Side-chain swaps in a minibinder against clam hemoglobin

A surface that mixes very small residues with long polar ones poses a chemical problem: a binder must fit closely against it while compensating the charged and hydrogen-bonding groups that it takes out of water. Hemoglobin-1 from the clam Phacoides pectinatus presented such a site, a largely helical face where glycine and alanine lay among glutamine, asparagine, lysine and arginine.

The target sequence was: MSLSAAQKDNVKSSWAKASAAWGTAGPEFFMALFDAHDDVFAKFSGLFKGAAKGTVKNTPEMAAQAQSFKGLVSNWVDNLDNAGALEGQCKTFAANHKARGISAGQLEAAFKVLAGFMKSYGGDEGAWTAVAGALMGMIRPNM

The starting design, a 65-residue minibinder, was: MTPEQRERAKLKRQILSTVRRVNRKARRAGELPLFFVDEVSVAASNLNVRDSKVALKAVRAILAS

Here is the predicted structure of the unmutated complex.
Amino acid sequence: MSLSAAQKDNVKSSWAKASAAWGTAGPEFFMALFDAHDDVFAKFSGLFKGAAKGTVKNTPEMAAQAQSFKGLVSNWVDNLDNAGALEGQCKTFAANHKARGISAGQLEAAFKVLAGFMKSYGGDEGAWTAVAGALMGMIRPNM
Amino acid sequence: MTPEQRERAKLKRQILSTVRRVNRKARRAGELPLFFVDEVSVAASNLNVRDSKVALKAVRAILAS
Repeated sequence: MSLSAAQKDNVKSSWAKASAAWGTAGPEFFMALFDAHDDVFAKFSGLFKGAAKGTVKNTPEMAAQAQSFKGLVSNWVDNLDNAGALEGQCKTFAANHKARGISAGQLEAAFKVLAGFMKSYGGDEGAWTAVAGALMGMIRPNM
Repeated sequence: MTPEQRERAKLKRQILSTVRRVNRKARRAGELPLFFVDEVSVAASNLNVRDSKVALKAVRAILAS
């Protein structure tokens, strides 16, 4: 992992803040993602039973997806110093998303939205972009 | 095991059991599973009690819909 200690510290501290508020922040993140990328929203049509984008924010499906994402990101952040663990996690993540027809480009788009979103929680966009780059380096070969 | 650890383990089991049921319901309807159990297992292990309760409530609502 080529991230500096300061970048890792920033990612950990900002994620702690967002995690504490994730009941509200999580659905907001997904709505930001869906608003920026209609093609990404289309991949959630099965989960949301074909519901319109404007109706999905306050649904149990959104709550479940947001909590699942929180758990995954938390695990990545907890393992920033353990490249072997991250690689294993990223292989599984890539396989699951490939099985749903989600492209590497769509995952990159999601990480880019996340990096911008985390600014509201004290996240450095450069640090989150660097984490995303490292994760995508492990994800892309397995898609 | 601490009382908190015991409660988290119970909630994790309940979340996974409910997710498996949600996936079976989706499969019977000709759909892909809504969740990957291995991914949910990792995610649930990283949730505290409060967040685990939110997750369990959400997946139960999905199952009932």

All structures and binding changes described here were computed predictions, not measurements. Each variant was made from the best design so far, called the parent, which at first was the starting design.

1. I62→V shortened a side chain in the binder's third helix that rested against target P60 and E61. Assessed against the target, the variant showed essentially no change in predicted affinity, and the parent was retained. Valine kept both contacts, suggesting that the extra carbon was dispensable. New hydrogen bonds, from binder D51 to target Q67 and binder S65 to target E61, brought no net benefit.

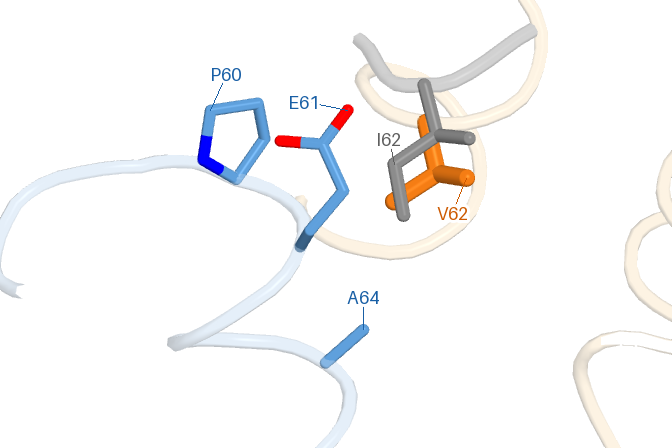
I62→V beside target P60, E61 and A64, with the old side chain gray, the new one orange and target residues blue. Here and below, any dashes link polar atoms that lie close in one sampled model; the discussion ignores those that don't recur across predictions.

2. L47→E put a carboxylate in place of a binder loop leucine that lay against target K70. Predicted affinity worsened, and the variant could not be placed on the target with confidence. Although glutamate can pair with lysine, leucine may have served better by covering the hydrocarbon stem of K70.

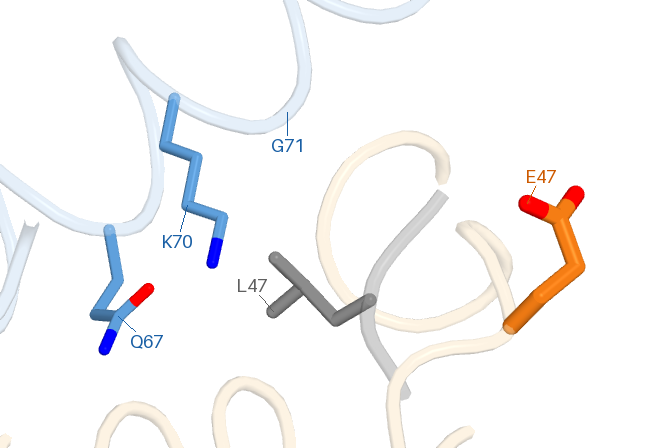
Binder L47→E, laid onto the parent's pose, with target Q67, K70 and G71.

3. D51→Y replaced the third-helix aspartate that formed a salt bridge with target K70. In the parent, this swap appeared strongly unfavorable to modelled binding. No reliable pose emerged, so the loss of the charge pair and the bulk of the ring both remained plausible causes.

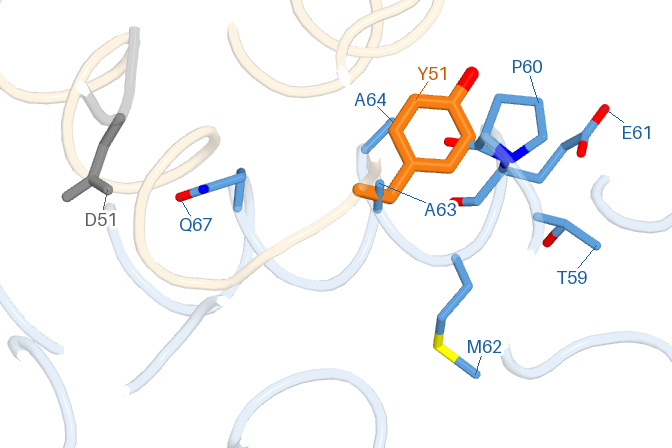
D51→Y, laid onto the parent's pose, with target T59 through A64 and Q67.

4. A55→L enlarged a third-helix residue that touched target Q67. The predicted binding outlook was strongly positive, and this variant became the parent. Leucine reached target A64 as well as Q67, probably filling space that a methyl group had left open. Elsewhere, binder F36 gained target A99, binder L47 gained target G71, and binder E39 traded its hydrogen bond to target N96 for a salt bridge with R100. Binder L34 lost its backbone hydrogen bond to R100, and binder V42 left target N75.

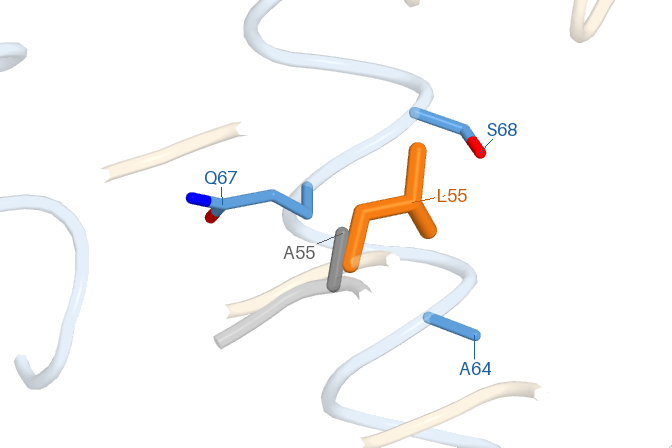
A55→L with target A64, Q67 and S68.

5. N46→L removed a second-helix amide that lay against target G71 and N75 and hydrogen-bonded to the latter. What followed for predicted binding was severe impairment, with no dependable pose. Leucine is close to asparagine in size but has no polar side-chain group, so the lost hydrogen bond was a possible cause.

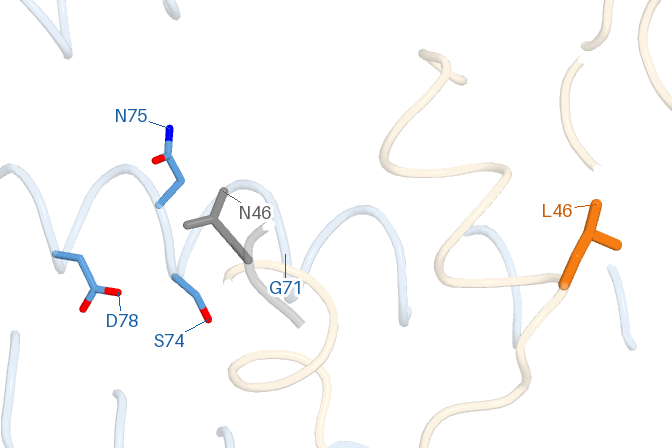
N46→L, laid onto the parent's pose, with target G71, S74, N75 and D78.

6. L47→E/L55→M/I62→R altered three nonpolar binder residues, which respectively touched target K70 and G71, A64 and Q67, and P60 and E61. The variant showed a large loss in computed affinity and could not be positioned reliably. The glutamate had already been unfavorable alone, but the shares of methionine and arginine could not be separated.

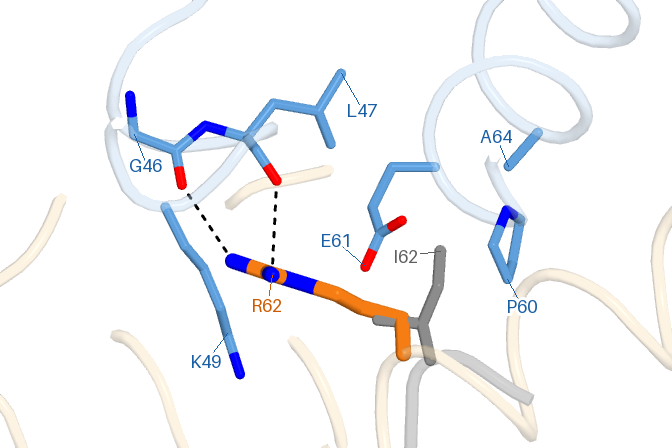
I62→R with target G46, L47, K49, P60, E61 and A64.

7. F36→L took the aromatic ring from a binder loop residue that met target N96, A99 and R100. Predicted affinity was maintained, and the parent stood. Leucine gave up A99 but still covered N96 and R100, which suggested that a smaller nonpolar group could supply the packing that mattered.

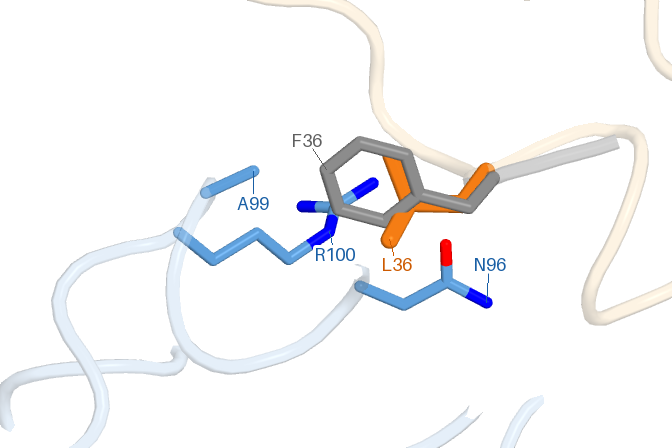
F36→L with target N96, A99 and R100.

8. A43→L added bulk to the second helix where alanine sat against target S68, G71 and L72. The swap seemed highly unfavorable to predicted binding, and no trustworthy complex was obtained. Glycine and serine let a neighboring helix approach closely, so there was probably little room for more than a methyl group.

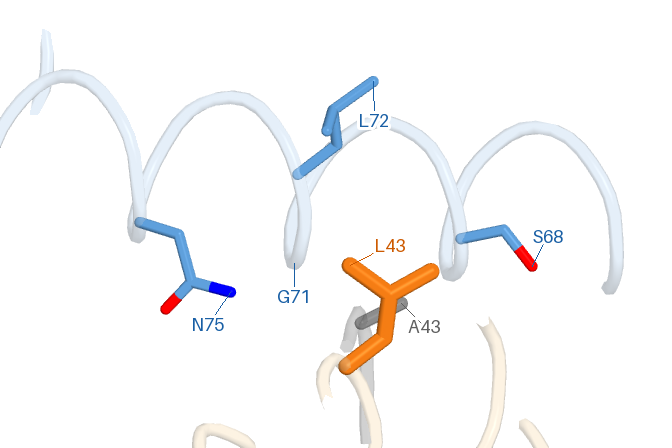
A43→L with target S68, G71, L72 and N75.

9. A58→W introduced an indole ring in the third helix, where alanine touched target A63 and A64. The modelled binding outlook was neutral, and the swap was not carried forward. Tryptophan kept both neighbors and added target P60. The position apparently had room for bulk but gained little from it.

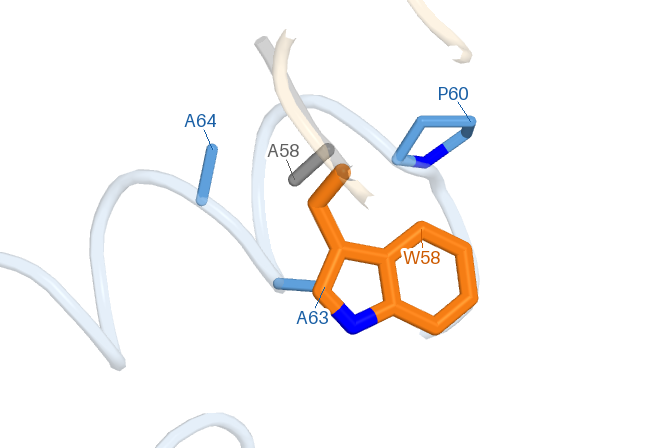
A58→W with target P60, A63 and A64.

10. E31→D/F35→K/I62→L changed a loop glutamate that grazed target K49, a loop phenylalanine against target L47 and A64, and the isoleucine over target P60 and E61. The predicted consequence for binding was a large impairment, and the pose became uncertain. Placing lysine on a nonpolar patch could have been costly, although this variant isolated none of its swaps.

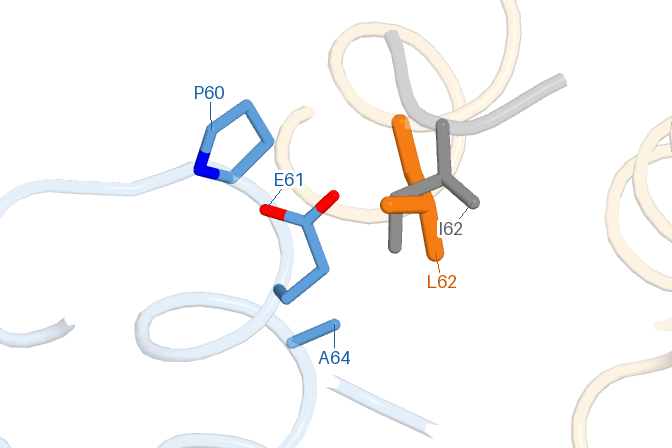
I62→L with target P60, E61 and A64.

11. E31→H/F35→Y/I62→Y placed polar rings at the same binder positions, which respectively bordered target K49, L47 and A64, and P60 and E61. Computed affinity for the target fell sharply. Binder H31 made no lasting contact, and Y35 kept only target A64. Binder Y62 left P60, lay against target L47, K49 and E61, and hydrogen-bonded to the backbone of that leucine, while binder V42 regained target N75. The new contacts may have been poor compensation for the original nonpolar packing, but no single swap could be blamed.

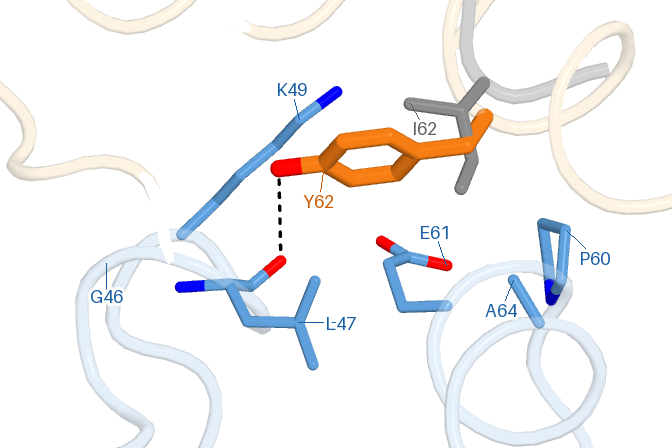
I62→Y with target G46, L47, K49, P60, E61 and A64.

12. I62→L, now alone, moved the branch point of the side chain resting on target P60 and E61. Predicted affinity worsened greatly. Leucine held E61 but lost P60, while binder F36 lost target A99 and binder V42 gained target N75. Since valine had been tolerated, branching next to the backbone probably suited the fit against the proline. This swap might also have accounted for much of the loss in variant 10.

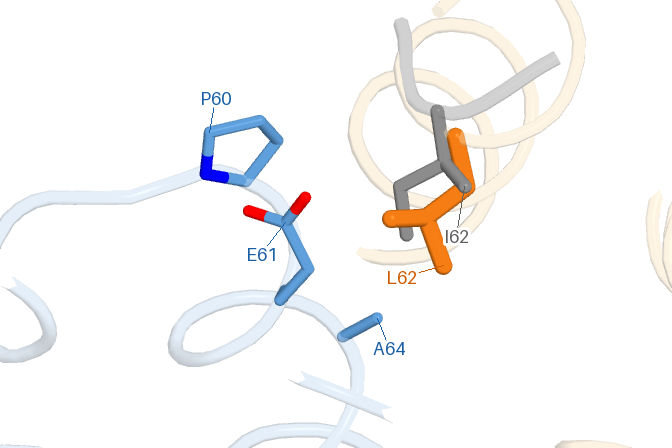
I62→L beside target P60, E61 and A64.

13. F36→Y added a hydroxyl to the binder loop ring that contacted target N96, A99 and R100. The swap appeared favorable to modelled binding, and the variant, which also carried L55, became the parent. Tyrosine touched only N96 and R100 and formed no new hydrogen bond to the target, so the contacts did not explain the gain.

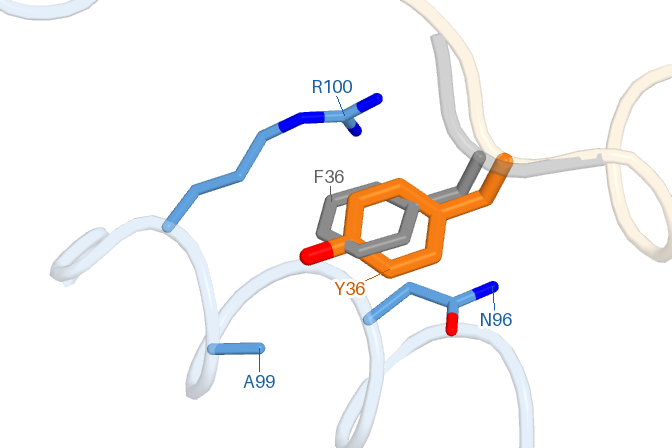
F36→Y with target N96, A99 and R100.

14. P33→D/Y36→F/E39→D replaced a loop proline with no stable target contact, reverted the tyrosine against target N96 and R100, and shortened a second-helix glutamate that now lay on target L72. The predicted outlook for binding was positive, and all three swaps passed into the new parent. Binder D33 made a backbone hydrogen bond to R100, F36 added target H97, and D39 met target F93 and hydrogen-bonded to N96. Binder D38 and V42 also reached target T92 and Q89, respectively. This segment seemed better seated along the target helix, though the credit could not be divided from this variant alone.

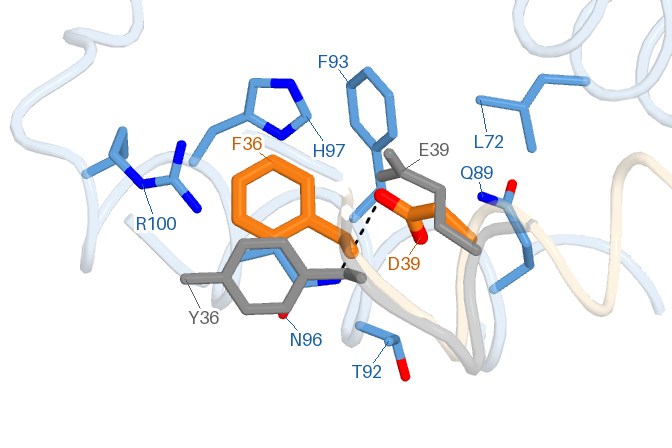
E39→D and Y36→F with target L72, Q89, T92, F93, N96, H97 and R100.

15. D39→E lengthened by one methylene the binder acid that touched target F93 and hydrogen-bonded to N96. The expected effect on binding was impairment, so aspartate stayed. Glutamate returned to target L72, binder D38 lost target T92, and binder D51 lost a hydrogen bond to target Q67. With charge unchanged, this single reversal suggested that the shorter chain placed its carboxylate better for N96.

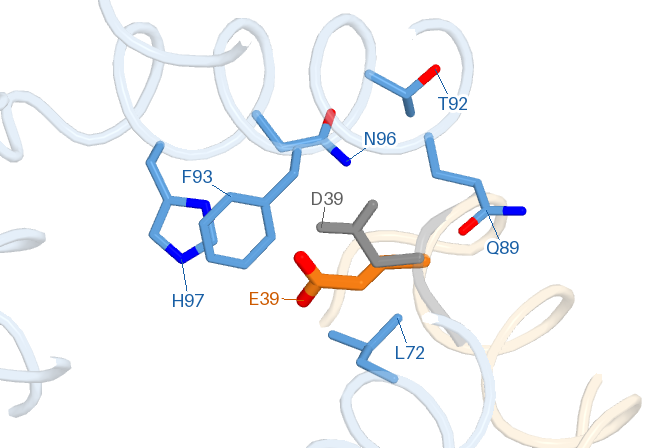
D39→E with target L72, Q89, T92, F93, N96 and H97.

16. S65→D gave an acidic side chain to the binder's C-terminal residue, which hydrogen-bonded to target K49. The variant showed no appreciable change in predicted affinity and was not adopted. Aspartate formed a salt bridge with K49 but also came near target E61, so attraction and repulsion may have cancelled.

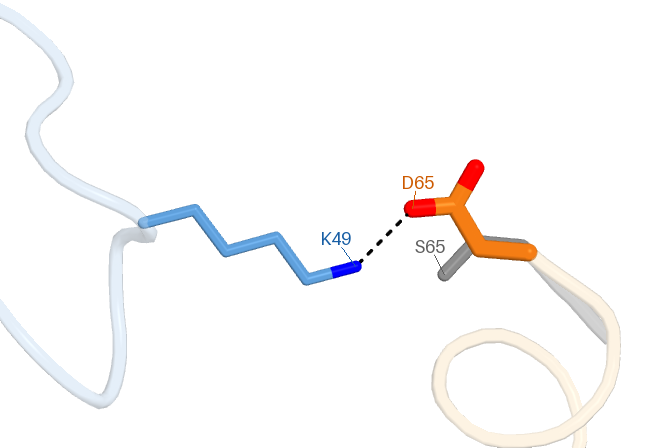
S65→D with target K49.

17. L34→F set an aromatic ring at a binder loop position that leaned on target L47. Computed affinity held steady, and the parent kept its leucine. Phenylalanine preserved the contact and extended to target G46, suggesting that either nonpolar side chain covered this patch adequately.

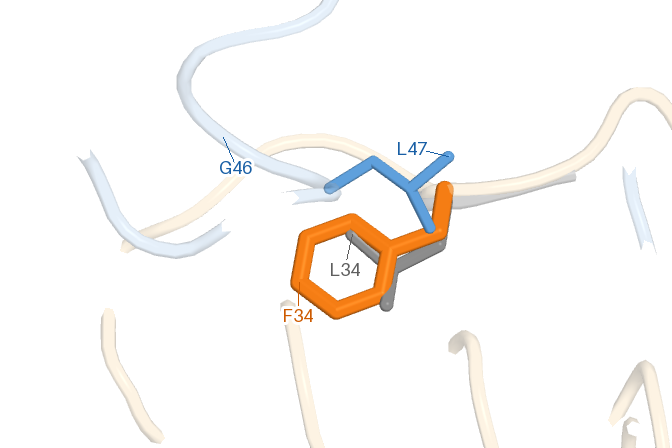
L34→F with target G46 and L47.

18. F36→Y/D39→E/N46→Q enlarged three binder residues, which respectively contacted target N96, H97 and R100, F93 and N96, and G71 and N75. Together the swaps seemed very unfavorable to predicted binding. Binder Y36 lost H97, E39 shifted to target L72 and hydrogen-bonded to H97, and Q46 added target S74. Binder V42 and A43 lost target Q89 and L72, respectively, and binder R50 approached the like charge of target K70. Glutamate had been unfavorable alone and probably contributed, but the further loss could not be assigned to one swap.

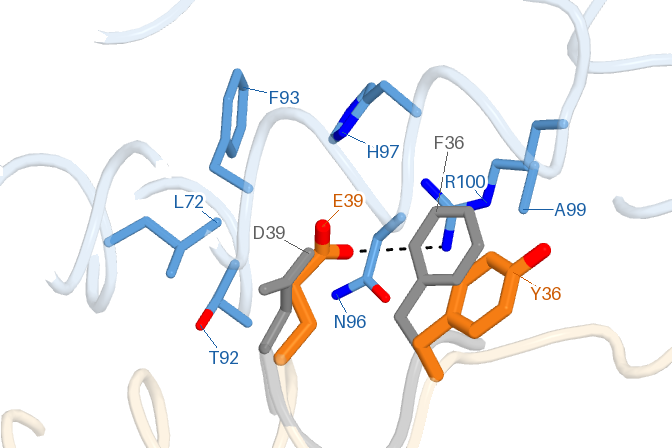
D39→E and F36→Y with target L72, T92, F93, N96, H97, A99 and R100.

19. A58→K placed a long, positively charged side chain where the binder's alanine met target A63 and A64. The computed binding outlook was strongly negative. Lysine touched target P60, A63 and A64, as tryptophan had, but binder A61 lost P60 and binder D38 lost a hydrogen bond to target N96. Because the larger tryptophan had been tolerated, charge beside this nonpolar patch was a likelier cause than size.

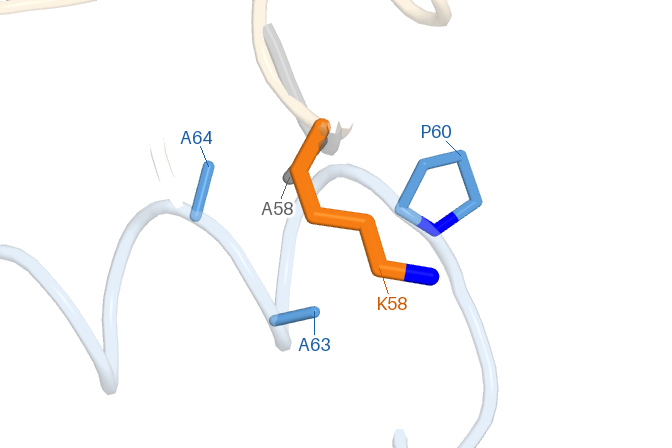
A58→K with target P60, A63 and A64.

The best design overall was variant 14, whose predicted binding was far better than that of the start and whose interface was modelled with confidence. It carried P33→D/E39→D/A55→L, with position 36 back at phenylalanine.

Its sequence was: MTPEQRERAKLKRQILSTVRRVNRKARRAGELDLFFVDDVSVAASNLNVRDSKVLLKAVRAILAS

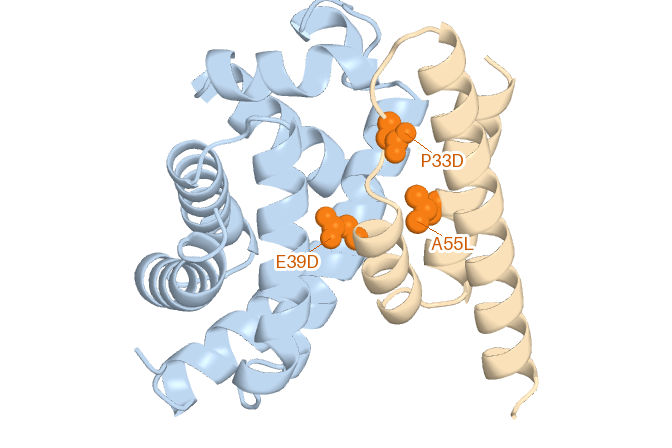
The final complex, with the target pale blue, the binder pale orange and the side chains that differ from the start as orange spheres.

Along the target's P60 to Q67 stretch, the predictions favored nonpolar binder side chains of particular shapes: leucine at 55, isoleucine or valine at 62, and an uncharged residue at 58. Around target K70, G71 and N75, they favored keeping the binder's small A43, polar N46, nonpolar L47 and acidic D51. Against target F93 to R100, they preferred aspartate to glutamate at binder position 39, alongside a ring or leucine at 36, where tyrosine helped in one parent. Binder L34 and F35 covered target L47, and binder D33 made a backbone hydrogen bond to target R100, although positions 33 and 35 were never tested alone.

The binder swaps to avoid, by these predictions, were leucine at 43, 46 or 62, glutamate at 47, tyrosine at 51 and lysine at 58. Larger rings at 34 or 58 and a salt bridge from 65 added contact without improving predicted binding, so this surface appeared to reward a side chain's fit more than its reach.